A minibinder against a Fictibacillus kinase

The starting design is a helical minibinder of 67 residues that lays its first two helices against a kinase from Fictibacillus, or possibly one domain of it. All structures and binding effects here are computed predictions, not measurements.

Target sequence: MTEHKKLVLASYKTGQYIGEAEDERNQMVLFKVLAVVSHPWQGDLHNPKQADVPFFQERRALSYGERTWVPIHTIKEYGEKPPEYKESLRTALSNYINKLKEDNSDWAKRSLECLYQLEKDYKFD

Starting design: GFSEEDEDRLLELAVQFFNRVYREMEENGASEEALARFSYFFDDLMDRYLKGDITPKELVRKFLRRI

In silico complex, binder last:
Amino acid sequence: MTEHKKLVLASYKTGQYIGEAEDERNQMVLFKVLAVVSHPWQGDLHNPKQADVPFFQERRALSYGERTWVPIHTIKEYGEKPPEYKESLRTALSNYINKLKEDNSDWAKRSLECLYQLEKDYKFD
Amino acid sequence: GFSEEDEDRLLELAVQFFNRVYREMEENGASEEALARFSYFFDDLMDRYLKGDITPKELVRKFLRRI
């Protein structure tokens, strides 16, 4: 069987992922998630990095095998074997938590509350 | 109404405009916040279209009002 699926790096709603490019239409690429590189930002993305919003949202990373359409501009080729999904998620989450601990903003503090809850949720799936 | 071909053309143009504006924002040193807000806005519109909540016309109209 011919396999033409490419491994790519894609960004989606502030998260960054490794995955498979499965289709292309209208300069969009159908992207299937295999691993997480960067965890999504928390809060209200219409008002990014602002704590004073009516609803400060917990925002989960895309799941293993989840598919979404992304603009082709956001795609870069990825030439390595992807890490295992669960370990990649753990690493991305840990790195983001550590980065936010150095940020004294109210947005970072509220984001950390969300991420600590997500950390529990990801382990208990 | 629009034919299926007209709708595909509109969507393609919207994505092309998104890509151009995003690239220009990056080149002009736009903040992480501005880039995230702009890309999220487009991603949200596209999700609504894919779910059938808005038409291609509505997507393009809402997007062009932002830019």

On the binder's first helix, Val15 rests against the target's Gln27 and Met28, Phe18 against Pro71, and Asn19 and Tyr22 against His73. The second helix runs from the target's Trp41 and Lys49, past Leu45 and His46, to Tyr12 and Lys13. Every edit is to the binder, and each mutant is compared with the parent sequence, the best design up to that point.

The first mutant combines E33L and Y40R. Glu33 forms a salt bridge with the target's Lys49, and Tyr40 lies against its Lys13, Leu45 and His46. Predicted binding decreases, and no reliable bound structure emerges. Leucine cannot keep the salt bridge, and arginine would bring positive charge near the target's Lys13, so either could be responsible.

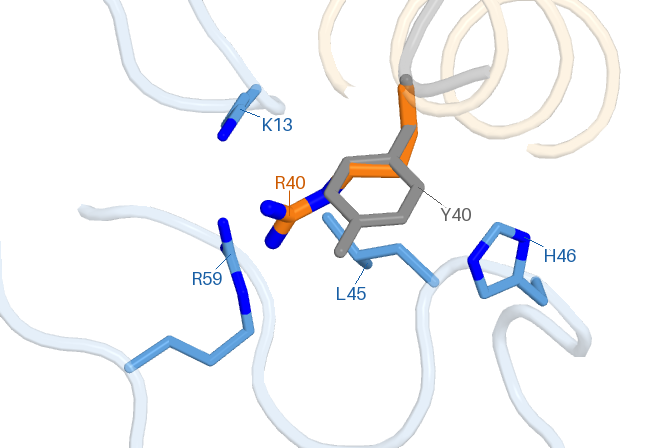
Y40R, overlaid on the parent's pose near target Lys13, Leu45, His46 and Arg59, with the old side chain gray, the new one orange and target residues blue. Here and below, any dashes link polar atoms that lie close in one sampled model; the description keeps to bonds found in a majority of the models.

V15T, F18L and L50I alter residues that touch the target's Gln27 and Met28, Pro71, and Trp69, respectively. In predicted binding this is neither a gain nor a loss, and the parent sequence stays. Thr15 keeps only Gln27, Leu18 loses steady contact, and Ile50 still meets Trp69, which suggests some tolerance at these sites.

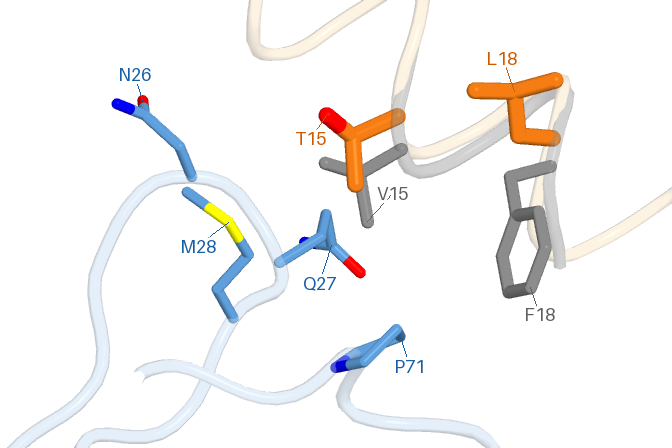
V15T and F18L beside target Asn26, Gln27, Met28 and Pro71.

Next come E12D, E26S and F42Y. Glu12 touches the target's Asn26, Phe42 touches its Pro71, and Glu26 has no lasting partner. The mutant is expected to bind less tightly, and its placement is uncertain. A shorter reach at position 12 or a hydroxyl in the nonpolar contact at 42 may be the cost.

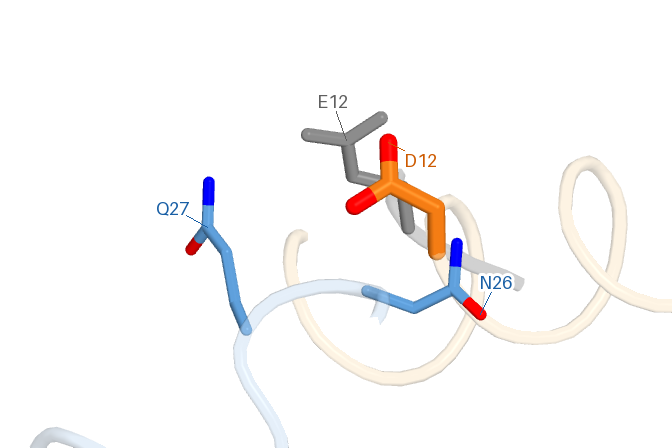
E12D beside target Asn26 and Gln27.

Y22H and R23H change one residue that leans on the target's His73 and another that only grazes it. Predicted affinity is about unchanged, so neither edit is kept. His22 preserves the contact while His23 has no steady one; a smaller ring apparently serves at 22.

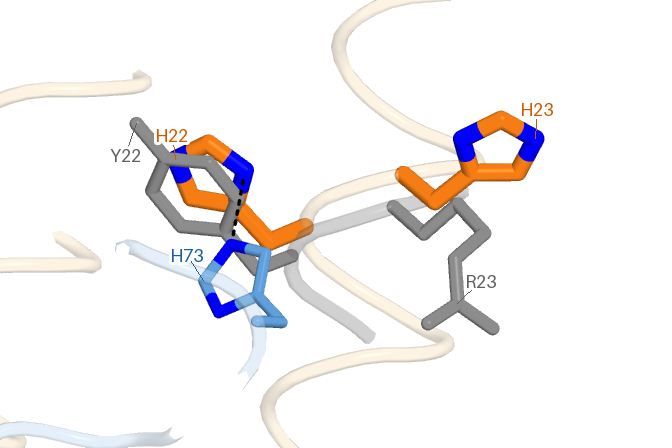
Y22H and R23H beside target His73.

Y22E, E26Q and E32Q replace that same tyrosine, the unpartnered Glu26, and Glu32, which touches the target's Trp41 and pairs with its Lys49. The computed result is a loss relative to the parent sequence, with no dependable pose. Removing the ring at 22 or the charge at 32 could explain it.

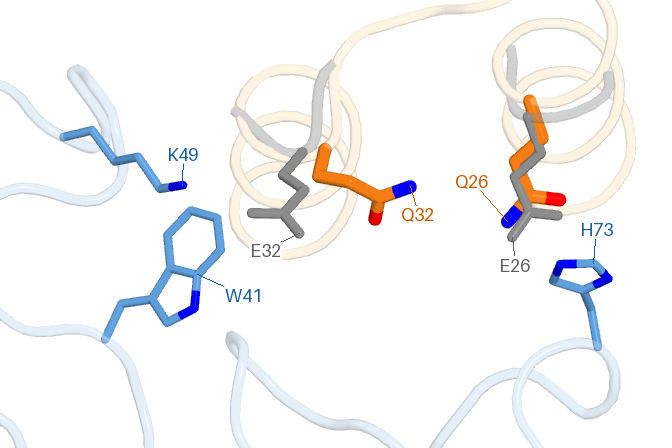
E32Q and E26Q, overlaid on the parent's pose, with target Trp41, Lys49 and His73.

L11E and E33G affect Leu11, which brushes the target's Asn26, and Glu33, which meets its Pro48 and Lys49. On the prediction, I'd call this pair a loser, and the model cannot place it with confidence. Both mutants lacking Glu33 fare worse, hinting that its salt bridge matters, though glycine may also loosen the helix.

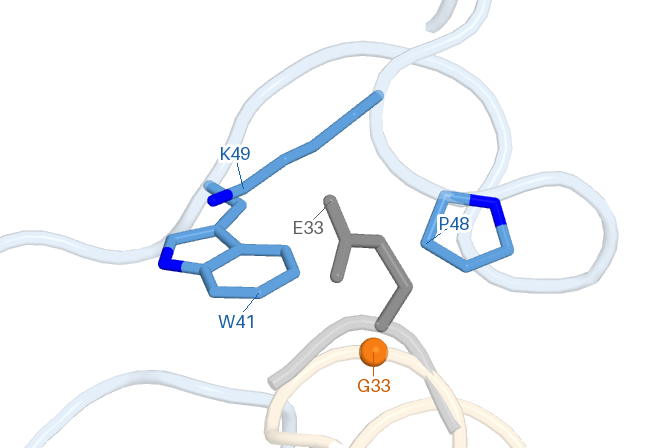
E33G near target Trp41, Pro48 and Lys49.

N19F, R37G and L50I change the residues facing the target's His73, its His46 and Pro48, and its Trp69. Modelled binding falls, and the binder finds no convincing position. L50I appeared earlier in a neutral mutant, so suspicion rests on added bulk at 19 or the missing side chain at 37.

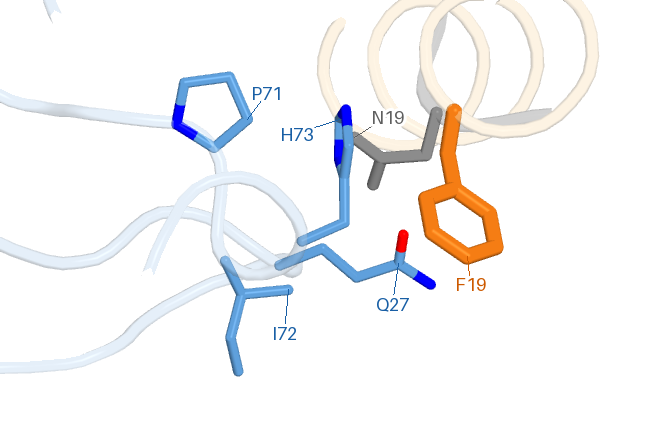
N19F near target Gln27, Pro71, Ile72 and His73.

D8E lengthens an acid paired with the target's Arg25, and N19G removes the side chain lying against its His73. In predicted binding this is a large improvement, and the mutant becomes the parent sequence. Glu8 has no steady partner here, and Gly19 only skims His73. The binder's Phe18 and Tyr22 now reach target Thr74, and its Glu33 takes over target Trp41 from Glu32, which also loses its salt bridge. Glycine may let the first helix settle differently, although neither edit is tested alone.

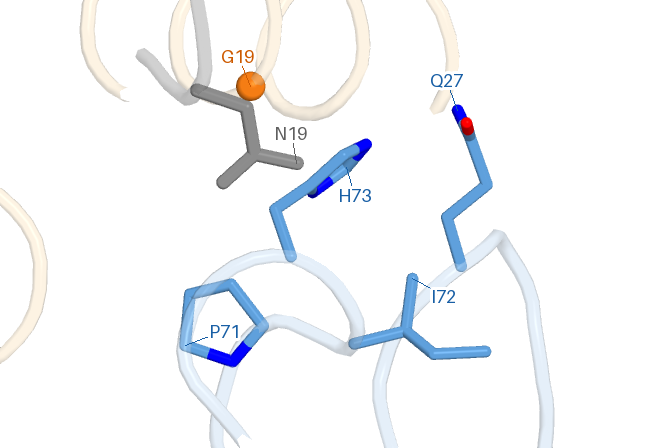
N19G near target Gln27, Pro71, Ile72 and His73.

V15A, Q16M and D43P follow. Val15 touches the target's Gln27 and Met28, and Gln16 grazes Gln27. Asp43 rests on the target's Tyr12 and hydrogen-bonds to the backbone of its Lys13. The binder is expected to bind far less tightly, and no trustworthy complex results. Proline cannot make that bond and tends to break helices, making it the likeliest culprit.

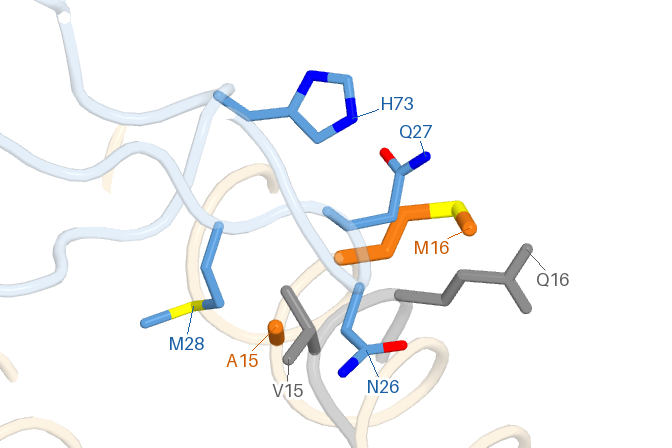
V15A and Q16M near target Asn26, Gln27, Met28 and His73.

S39N and F42W enlarge Ser39, in slight contact with the target's Thr74, and Phe42, which now sits on its Met28 and Pro71. Predicted affinity improves, and both edits are carried forward. Asn39 lightly touches target Ser11, Pro71 and Thr74, while Trp42 keeps the same partners. The broader ring may cover that nonpolar patch better, though the asparagine could contribute.

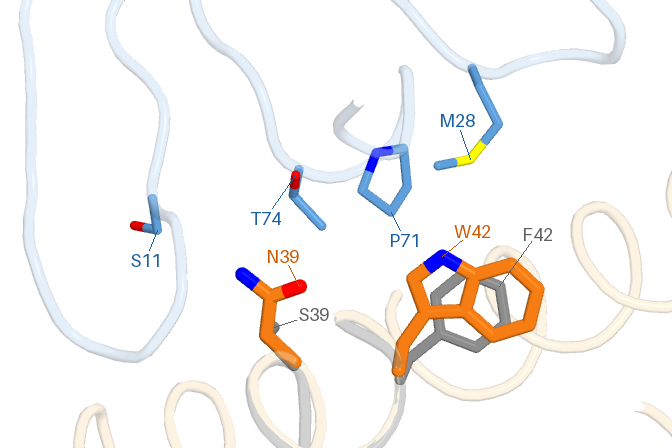
F42W and S39N with target Ser11, Met28, Pro71 and Thr74.

R20E, Y40F and P56I involve two residues without steady target contact, plus Tyr40 against the target's Lys13, Leu45 and His46. The computed result is a gain, giving a new parent sequence. Phe40 keeps all of those neighbours, so the hydroxyl seems dispensable, and the binder's Leu11 firms up against target Asn26. Glu20 and Ile56 stay clear of the target, and the contacts do not show which edit helps.

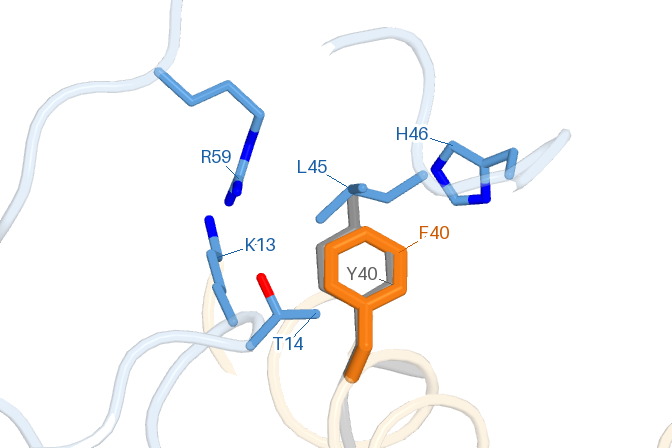
Y40F among target Lys13, Thr14, Leu45, His46 and Arg59.

Q16K and D43L replace the glutamine grazing the target's Gln27 and the aspartate bonded to its Lys13 backbone. I'd call this a heavy loser in predicted binding. Lys16 remains marginal, and Leu43 touches target Tyr12 and Lys13 but cannot form the hydrogen bond. The binder's Asp44 also loses its bond to target His46, suggesting that the disturbance spreads.

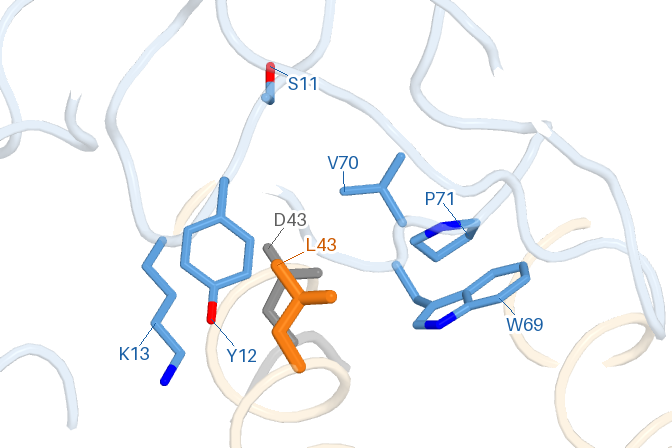
D43L near target Ser11, Tyr12, Lys13, Trp69 and Pro71.

G19N restores asparagine where glycine skims the target's His73, and A36G trims the alanine against its Trp41. Computed binding drops sharply. Asn19 gains a hydrogen bond to the His73 backbone, but Gly36 hardly reaches Trp41. The binder's Arg37 loses that tryptophan too, and its Trp42 loses target Met28. The new bond apparently cannot make up for the lost packing.

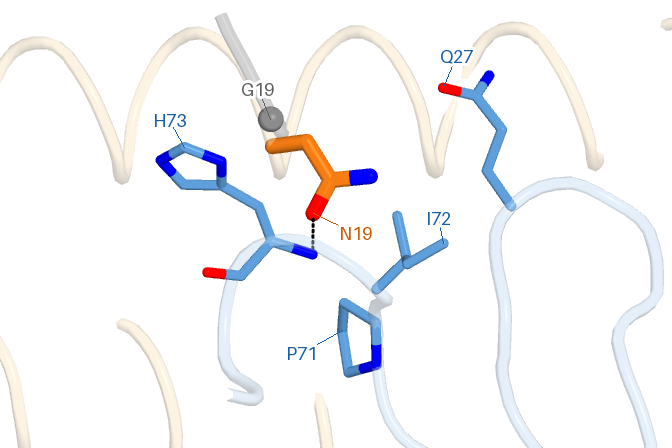
G19N near target Gln27, Pro71, Ile72 and His73.

G19N, D43L and D47E together alter the glycine by the target's His73 and both aspartates that engage its Lys13. The prediction is a step backward from the parent sequence. Asn19 bonds to the target backbone at Gln27, Ile72 and His73, and Glu47 keeps the Lys13 salt bridge while bonding to target Tyr12. However, the backbone bond from position 43 is gone, and the binder's Trp42 and Met46 both leave target Met28, which may outweigh the additions.

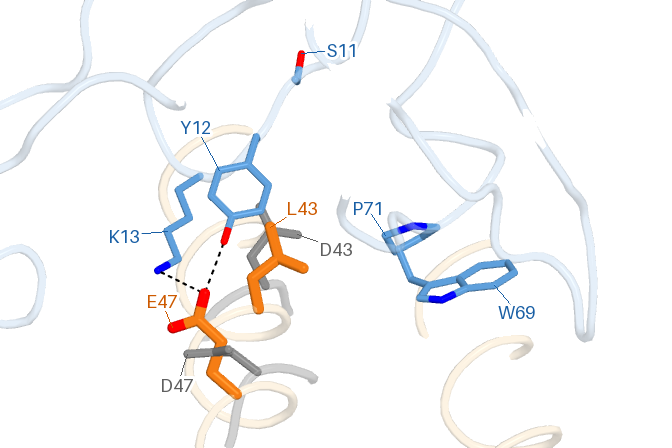
D43L and D47E near target Ser11, Tyr12, Lys13, Trp69 and Pro71.

N28K changes a residue with no steady target contact, while D43L again replaces the aspartate at the target's Tyr12 and Lys13. This mutant is expected to bind much less tightly. Lys28 finds no partner, Leu43 keeps only Tyr12, and the binder's Trp42 again slips off target Met28. With position 28 out of contact, the evidence points mainly to the loss of Asp43.

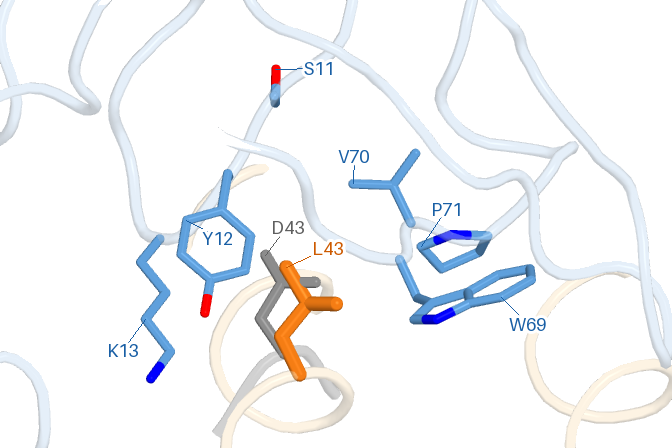
D43L with target Ser11, Tyr12, Lys13, Trp69 and Pro71.

G19N and D43L are then paired on their own, at the sites facing the target's His73 and Lys13. Predicted affinity is greatly reduced, and the binding mode is unresolved. The same pair lost less when D47E came with it, so the longer acid may partly compensate.

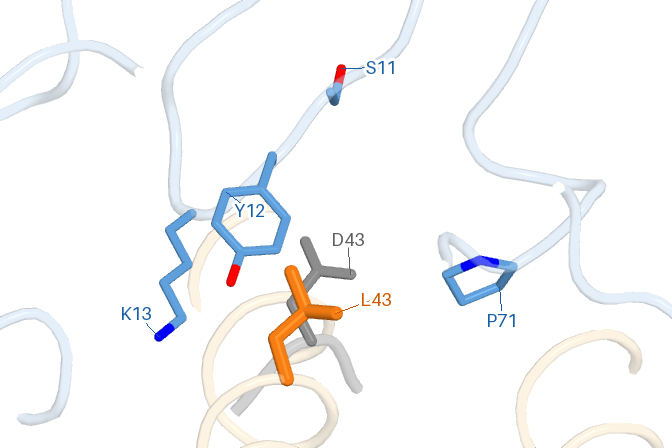
D43L beside target Ser11, Tyr12, Lys13 and Pro71.

G19T and D43Y put hydroxyl-bearing side chains at those same sites by the target's His73 and Lys13. The modelled result is a loss relative to the parent sequence. Thr19 presses on His73, and Tyr43 touches target Tyr12, Lys13 and Pro71 while bonding to the backbone of Ser11 instead of Lys13. The binder's Phe18 and Tyr22 lose target Thr74, consistent with a side chain at 19 undoing the fit that came with glycine.

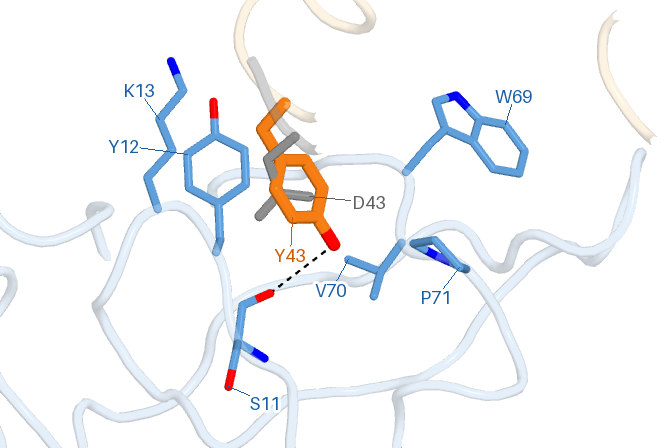
D43Y near target Ser11, Tyr12, Lys13, Trp69 and Pro71.

The best design overall carries D8E, N19G, R20E, S39N, Y40F, F42W and P56I. It is predicted to bind far better than the starting design, with a confidently modelled interface.

Final design: GFSEEDEERLLELAVQFFGEVYREMEENGASEEALARFNFFWDDLMDRYLKGDITIKELVRKFLRRI

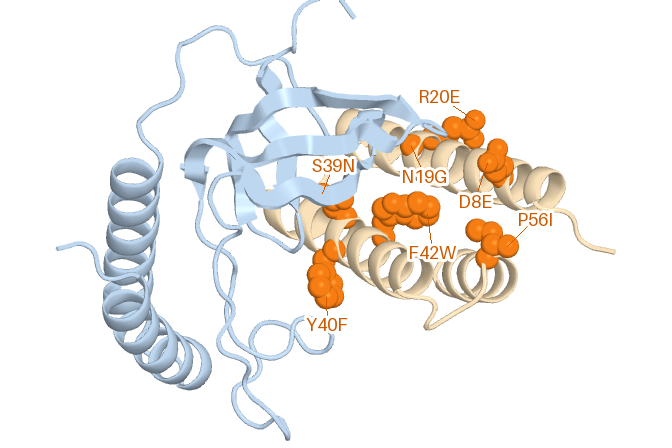
The final complex, with the target pale blue, the binder pale orange and side chains that differ from the start as orange spheres.

Because edits came in groups, the preferences at single positions are inferences. The predictions most consistently favor aspartate at binder position 43, bonded to the target's Lys13 backbone and flanked by Asp44 at target His46 and an acid at 47 paired with Lys13. They favor glycine at 19, facing target His73, with the rings at 18 and 22 reaching target Thr74. They also favor tryptophan at 42 over the target's Met28 and Pro71, and phenylalanine at 40 against its Lys13, Leu45 and His46.

Around the target's Trp41, the favored binder residues are Ala36, Arg37 and Glu33, which also pairs with target Lys49. In the final model, the binder's Glu8 and Glu26 add salt bridges to target Arg25 and Lys76. The predictions discourage leucine, tyrosine or proline at 43, glycine at 33, 36 or 37, arginine at 40, and side chains at 19, even one that adds hydrogen bonds.